Researcher: The target is a dinitrogenase iron-molybdenum cofactor biosynthesis domain-containing protein from Cetobacterium.

Target sequence: MKIAIVADNNKVSQHFGKAPGFFVYDGTNKTYYESIGHGAIPKQLKELGIDFVACGGIGEGAMNNLKEMNIKAFTGLEGFCDDIANGFFKQILVTGNSGCNSHDHSHHSHHSCNCKCGK

Starting nanobody, numbered sequentially along the chain: QVQLQESGGGLVQAGGSLRLSCAASGTGSSIDIAGWYRQAPGKEREFVATIFDDDTLFYADSVKGRFTISRDNAKNTVYLQMNSLKPEDTAVYYCAVRDARSSRPFFTPDYWGQGTQVTVSS

In silico complex, binder last:
Amino acid sequence: MKIAIVADNNKVSQHFGKAPGFFVYDGTNKTYYESIGHGAIPKQLKELGIDFVACGGIGEGAMNNLKEMNIKAFTGLEGFCDDIANGFFKQILVTGNSGCNSHDHSHHSHHSCNCKCGK
Amino acid sequence: QVQLQESGGGLVQAGGSLRLSCAASGTGSSIDIAGWYRQAPGKEREFVATIFDDDTLFYADSVKGRFTISRDNAKNTVYLQMNSLKPEDTAVYYCAVRDARSSRPFFTPDYWGQGTQVTVSS
């Protein structure tokens, strides 16, 4: 499972189509990819096998391209890309099952997975 | 409150098929996202499949090409067609839904079913 976060430096981009690049997170690794041109990010994401993309703002054309490629976009996000990625993977690992959180130390890690952010 | 009723679990031979159903009822007719999760003995509950409000589909890598999520909005029902079943698919399968008014992040469910057992024998 992979999420891309369209980035302006370390913060989520408010302008999907004009973003200089994006981070890809797989829960363990973080990789940066430069945009290869204005409006090119959806095709880059598809070629990388990306399932989810996060951004602050996105135009209708880019949203339609992502939908056609079966990539789910999460919009209206703010803040640091690492924090957004951490929240995404935490919701996947800890959703709904309060009986599985009894071994947590300072984080709600299930499967003994810890937060992977570089903070 | 939303109530979720799952059906279609059981015992099946490896390579076989099952279809799970999840009927939603109650005041939660505003469900925007639905999904299936599973929990094998001694393991954490894991994601299986999600169908979003725009009909975008997402599958765990372990089930891609074998499982199909679908829904019937008129019946307020979510389905999981499971083909080419393997012993590793043995688990309790949970239907889960997100209320359209939810403040939870991304696609975190608000309501869960009680689960249905799926057992795949070799």

Modeller: All structures and binding outcomes here are computed predictions rather than measurements.

Researcher: How does the first trial, F52L/F106S, compare with the starting nanobody?

Modeller: It probably underperforms it. The binder's Phe52, in CDR2, lies against target Phe52, Lys72 and Phe74, while its Phe106, in CDR3, covers target Phe74, Leu77, Ile84, Phe88 and Gln91. With both rings replaced, no reliable pose emerges. Smaller side chains may leave this largely hydrophobic surface poorly covered, though neither mutation is tested alone.

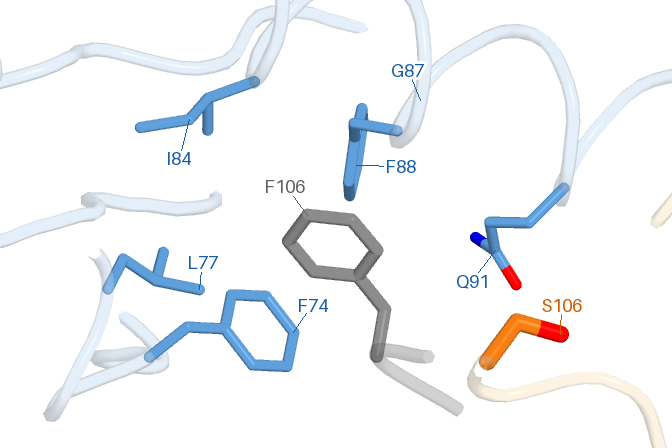
F106S overlaid on the earlier pose near target Phe74, Leu77 and Phe88, with the old side chain gray, the new one orange and target residues blue. The close-ups each come from a single predicted structure, whose polar contacts are dashed; some don't hold up in repeat predictions, and the text doesn't count them.

Researcher: Should T108V go into the affinity-maturation round?

Modeller: It's optional; predicted binding seems unaffected. The binder's Thr108, in CDR3, hydrogen-bonds to target Gln91. Valine is similar in size but lacks the hydroxyl, and in a shifted pose it simply rests against Gln91. Packing may compensate for the lost bonds. The starting design remains the running best.

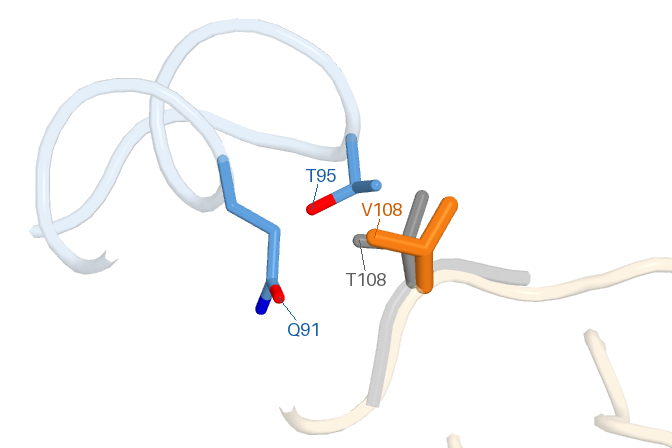
T108V beside target Gln91 and Thr95.

Researcher: Classify L57K/F58K/F106P/T108V as affinity-enhancing, affinity-reducing or neutral.

Modeller: Strongly affinity-reducing, by prediction. In CDR2, Leu57 only grazes target Asn70, but Phe58 sits against target Met1, Asp51 and Phe52. The CDR3 mutations remove the Phe106 ring and Thr108 hydroxyl. The variant has no dependable pose, and I can't assign that to any one mutation.

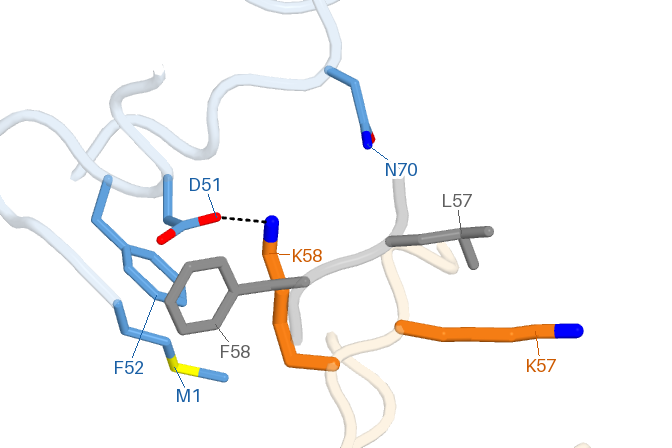
F58K and L57K with target Met1, Asp51, Phe52 and Asn70.

Researcher: Claim: F106L binds better than the running best. Agree or disagree?

Modeller: Disagree; it is predicted to bind far worse. Leucine keeps the position hydrophobic, yet the model no longer places the binder with confidence. In this design, the broad, flat ring of Phe106 apparently fits the patch around target Phe74 and Phe88 in a way that a branched side chain cannot.

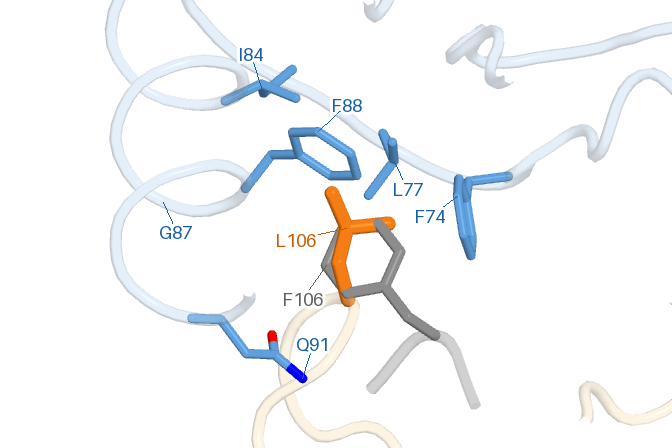
F106L with target Phe74, Leu77, Ile84 and Phe88.

Researcher: Rate F58K by itself: helps, hurts or neutral?

Modeller: It helps predicted binding and becomes the running best. Like the phenylalanine, Lys58 lies against target Asp51 and Phe52, but it adds a salt bridge to Asp51 and hydrogen bonds to the backbone of target Asp51 and Asn70. A hydrocarbon stem with a charged tip seems to suit this mixed surface. The gain comes despite a pose shift that brings binder Asp61 near the like-charged Asp51 and separates binder Trp112 from target Thr95.

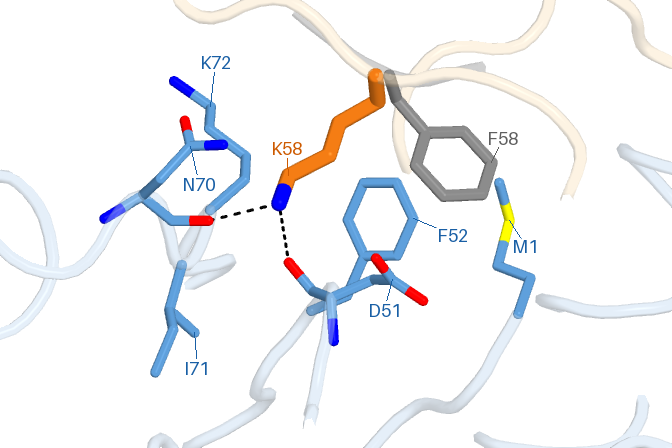
F58K with target Asp51, Phe52 and Asn70.

Researcher: Gain, loss or no change from G28L/A100S?

Modeller: A predicted loss. Neither binder position, 28 in CDR1 or 100 in CDR3, keeps a steady contact with the target before or after. Still, the pose moves, and the framework residues Phe47 and Asp61 lose hydrogen bonds to the backbone of target Ile92 and Met1, respectively. Any effect is presumably indirect, perhaps through loop shape.

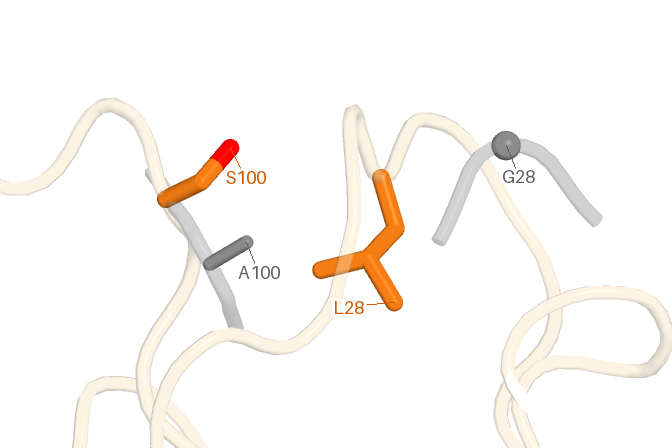
G28L and A100S, with no target residue near enough to draw.

Researcher: Evaluate T108V/P109L against the running best.

Modeller: It probably falls short. Val108 again trades hydrogen bonds with target Gln91 for packing, while binder position 109 makes no lasting contact as either proline or leucine. The pose shifts and those same framework hydrogen bonds break, with little apparent compensation.

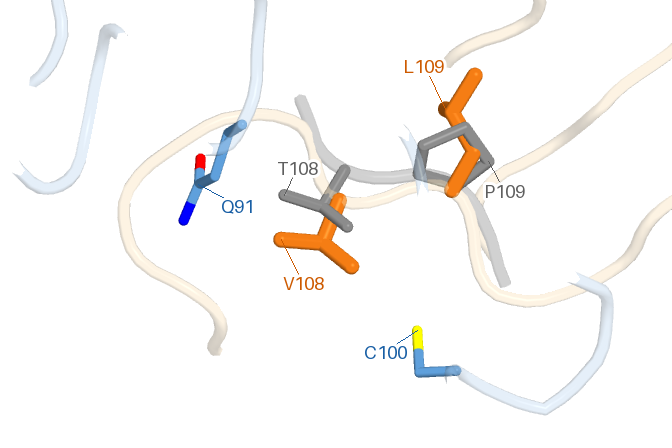
T108V and P109L with target Gln91 and Cys100.

Researcher: Should F106P/P109L go into the maturation round?

Modeller: Yes; it seems to boost predicted binding and becomes the running best. Pro106 retains only target Leu77 from the ring's broad footprint, and Leu109 just brushes target Gln91 and Ile92. But the binder resettles: Ile33 in CDR1 and Tyr37 in the framework now press against Ile92, and Tyr37 hydrogen-bonds to its backbone. The Phe47 and Asp61 hydrogen bonds go, as does Asp61's close approach to target Asp51. Moving the proline may reshape CDR3 to allow this fit, though neither mutation earns the credit alone.

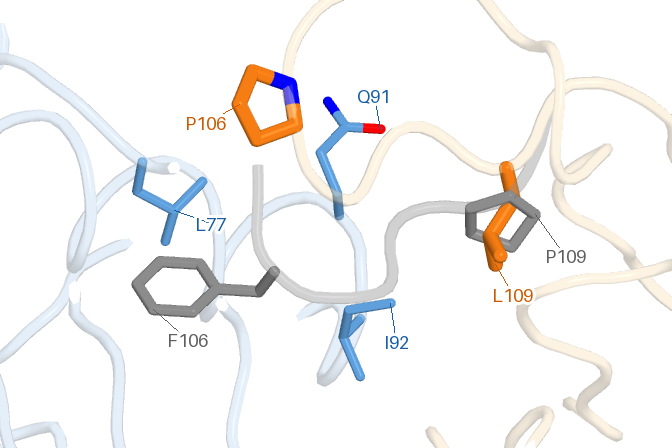
F106P and P109L near target Leu77, Gln91 and Ile92, with the old binder overlaid on the new pose.

Researcher: How would you classify D54E/L57Q/K58T/F107N?

Modeller: As sharply affinity-reducing in the model. Binder Asp54 pairs with target Lys72 and makes a backbone hydrogen bond to target Lys67, while Leu57 is peripheral. Threonine cannot reproduce Lys58's salt bridge, and asparagine puts a small polar group where Phe107 covers target Phe74, Ile84, Phe88 and Ile92. No convincing pose remains, plausibly because both loops lose anchors together.

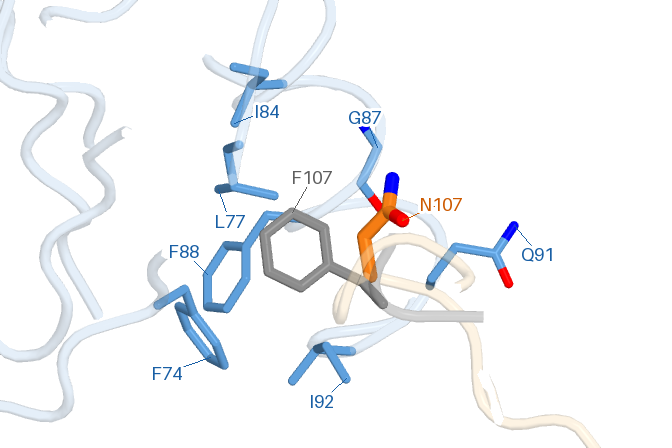
F107N overlaid on the earlier pose, among target Phe74, Phe88 and Ile92.

Researcher: Claim: T56I/F107Y is a better binder than the running best. Agree?

Modeller: Agree, it is predicted to bind better and becomes the running best. In CDR2, Thr56 touches target Lys72, whereas Ile56 also reaches target Lys67, probably using the lysines' hydrocarbon stems as a nonpolar surface. Tyr107 keeps a ring in the hydrophobic patch, exchanging target Ile84 for Leu77 and Gly87, and binder Pro106 picks up target Phe74. Either mutation could be responsible.

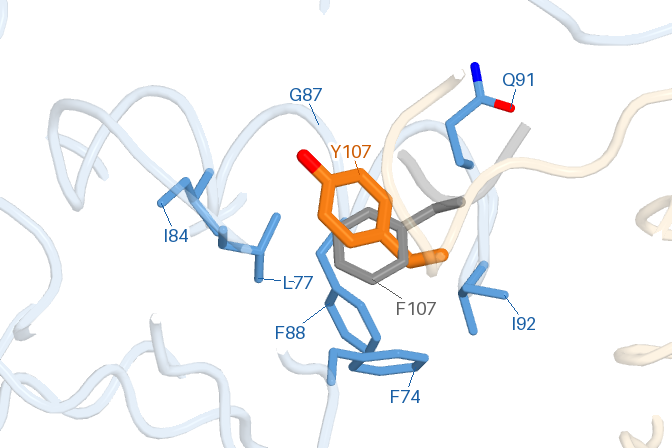
F107Y with target Phe74, Leu77, Gly87 and Phe88.

Researcher: Does L109H help, hurt or make no difference?

Modeller: It hurts predicted binding. In the running best, Leu109 sits against target Ile92. The more polar histidine only skims Ile92 and Gln91, and binder Ile33 also lets go of Ile92. Binder Thr108 moves closer to Gln91, but that apparently cannot replace the hydrophobic cover.

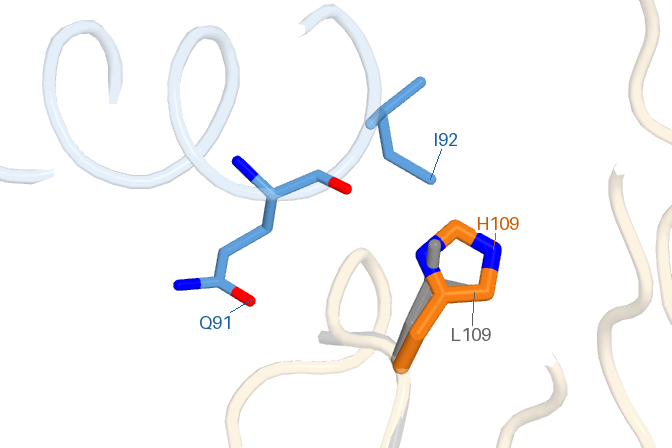
L109H beside target Gln91 and Ile92.

Researcher: Gain, loss or no change from Y107F/T108V?

Modeller: A loss, the model suggests. Phe107 keeps the tyrosine's partners and adds target Ile84, while Val108 rests against target Gln91, which Thr108 now hardly reaches. These contacts don't explain the decline.

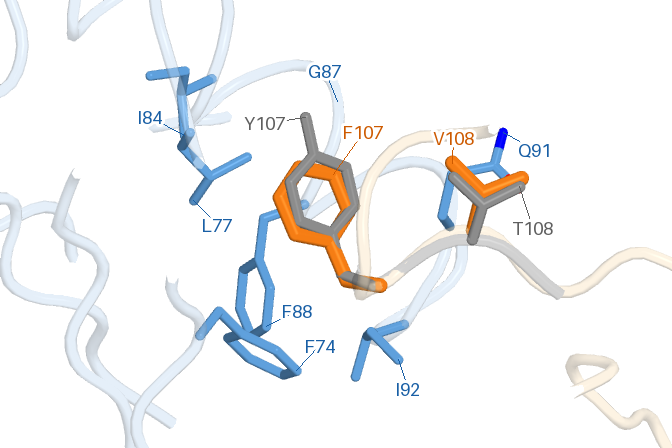
Y107F and T108V with target Ile84, Phe88 and Gln91.

Researcher: How does D32E/L57T/Y107F/T108V compare with the running best?

Modeller: It probably outperforms it, and all four mutations carry forward. Phe107 gains target Ile84 but loses Leu77, and Val108 lies against target Gln91. Since those two mutations fare worse on their own, the difference points to D32E, L57T or both. Yet position 32, in CDR1, stays clear of the target, and Thr57 grazes target Asn70 just as leucine does. Some contacts even disappear, including binder Pro106 with target Phe74, so the interface offers no clear explanation.

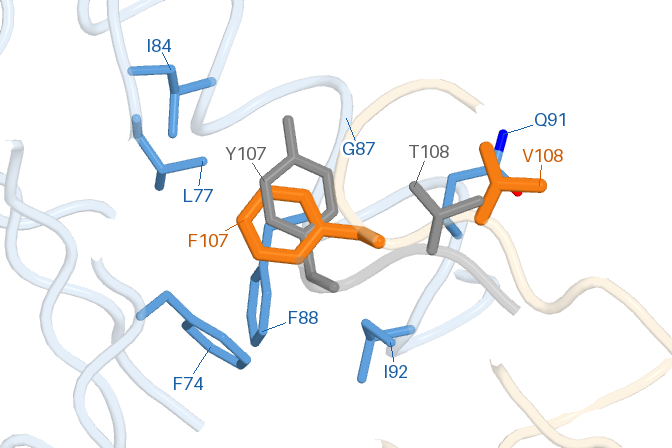
Y107F and T108V among target Phe74, Ile84, Phe88 and Gln91.

Researcher: Does Y59V/F107L belong in the maturation round?

Modeller: No; it seems to undermine predicted binding severely. Position 59, in CDR2, has only a glancing contact with target Met1 either way. Leu107 still touches target Phe74, Phe88 and Ile92 but loses Ile84, Gly87 and Gln91. The smaller footprint is the likelier cause, although Y59V may contribute.

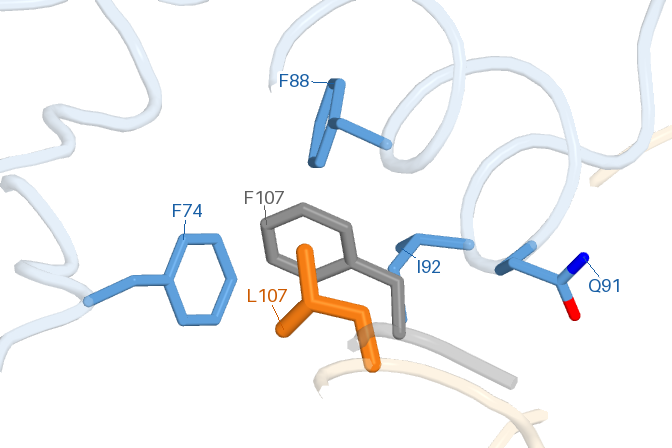
F107L near target Phe74, Phe88 and Ile92, with the old binder overlaid on the new pose.

Researcher: Is I56S affinity-enhancing, affinity-reducing or neutral?

Modeller: Affinity-reducing, by a large predicted margin. Ile56 spans target Lys67 and Lys72, whereas serine scarcely reaches Lys72. Nearby, binder Lys58 loses target Met1 and its salt bridge to target Asp51, though it regains a hydrogen bond to that residue's backbone. Nonpolar bulk at 56 seems both to cover the lysine stems and to steady CDR2.

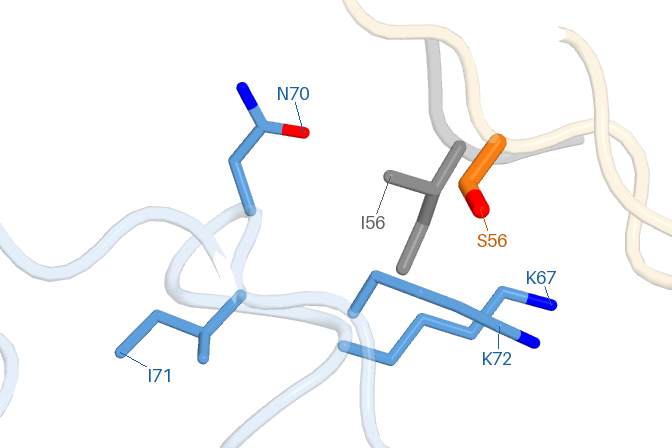
I56S with target Lys67, Asn70 and Lys72.

Researcher: Claim: F52W/F107Y improves on the running best. Agree or disagree?

Modeller: Disagree; it is expected to bind far worse. Binder Trp52 keeps target Phe52, Lys72 and Phe74 and adds Ile92, while Tyr107 gives up target Ile84. Tyrosine is tolerated in an earlier design, so I suspect the larger tryptophan fits awkwardly, but the pair doesn't isolate it. Touching more of the target need not mean fitting it better.

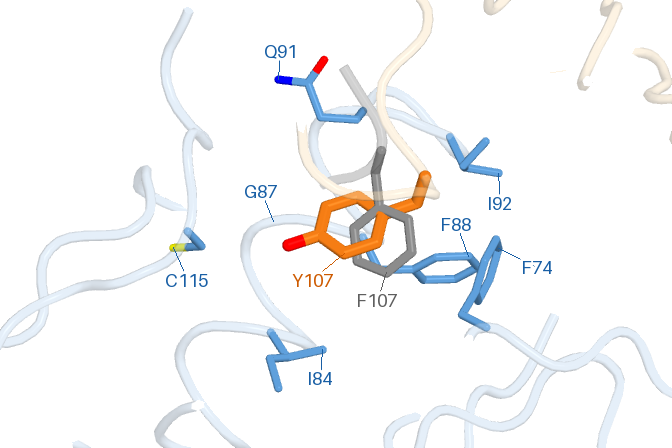
F107Y with target Phe74, Ile84, Phe88 and Ile92.

Researcher: Rate G28I/T57K: helps, hurts or neutral?

Modeller: Neutral for predicted binding, so the running best stands. Binder position 28 stays away from the target, and Lys57, like the threonine, only brushes target Asn70. Neither side chain appears to have much to engage.

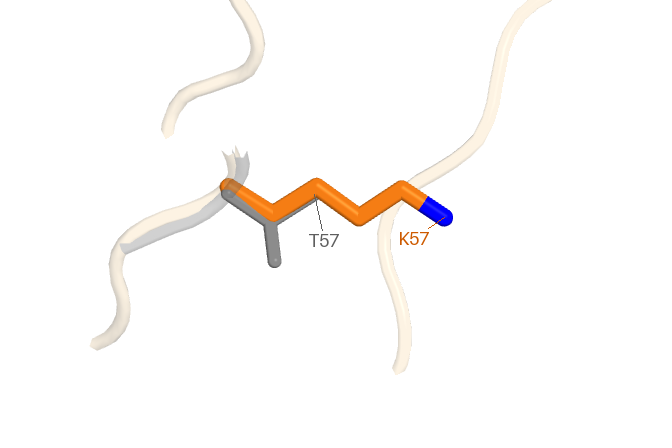
T57K, with no target residue close enough to show.

Researcher: Gain, loss or no change from I33L/D53G/K58R/Y59W?

Modeller: A large predicted loss. Binder Ile33 covers target Ile92, Asp53 forms a salt bridge with target Lys72, Lys58 pairs with target Asp51, and Tyr59 skims target Met1. The variant cannot be placed reliably. Glycine removes a charge partner and loosens the backbone, while arginine keeps its charge but changes shape; the individual effects can't be separated.

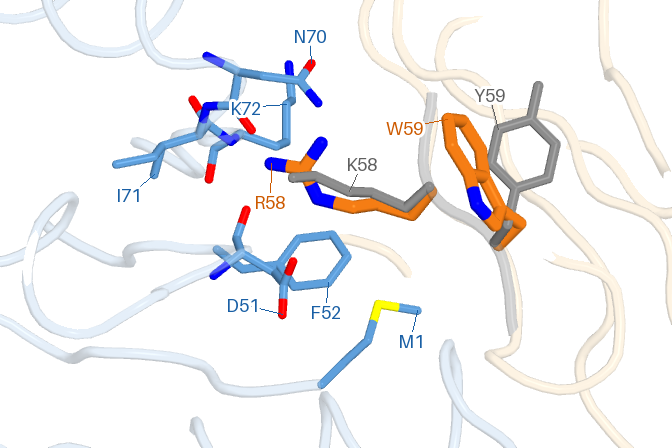
K58R and Y59W overlaid on the earlier pose, near target Met1, Asp51 and Asn70.

Researcher: Which design is best overall?

Modeller: The one carrying D32E/T56I/L57T/F58K/F106P/T108V/P109L, with position 107 back to its original phenylalanine. It has a confidently modelled interface and is predicted to bind far better than the start.

Final sequence: QVQLQESGGGLVQAGGSLRLSCAASGTGSSIEIAGWYRQAPGKEREFVATIFDDDITKYADSVKGRFTISRDNAKNTVYLQMNSLKPEDTAVYYCAVRDARSSRPPFVLDYWGQGTQVTVSS

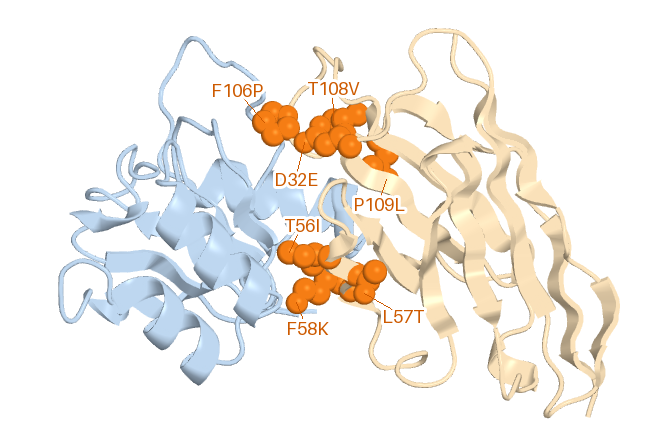
The whole final complex, with the target pale blue, the binder pale orange and side chains that differ from the start as orange spheres.

Researcher: What does this target want from a binder?

Modeller: The predictions favor aromatic cover for its hydrophobic patch: phenylalanine, or in some settings tyrosine, at binder position 107 against target Phe74, Phe88 and Ile92, with binder Phe52 alongside on target Phe52 and Phe74. Binder Ile33, Tyr37 and a nonpolar Leu109 support the fit around target Ile92. Pro106 is favored together with Leu109, whereas the starting arrangement prefers its ring at 106.

At the charged edge, they favor binder Lys58 against target Asp51, binder Asp53 and Asp54 against target Lys72, and binder Ile56 across the stems of target Lys67 and Lys72. They argue against small polar residues at 56 and histidine at 109. Less certainly, because those mutations come in combinations, they also argue against losing the ring at 107 or resizing the one at 52.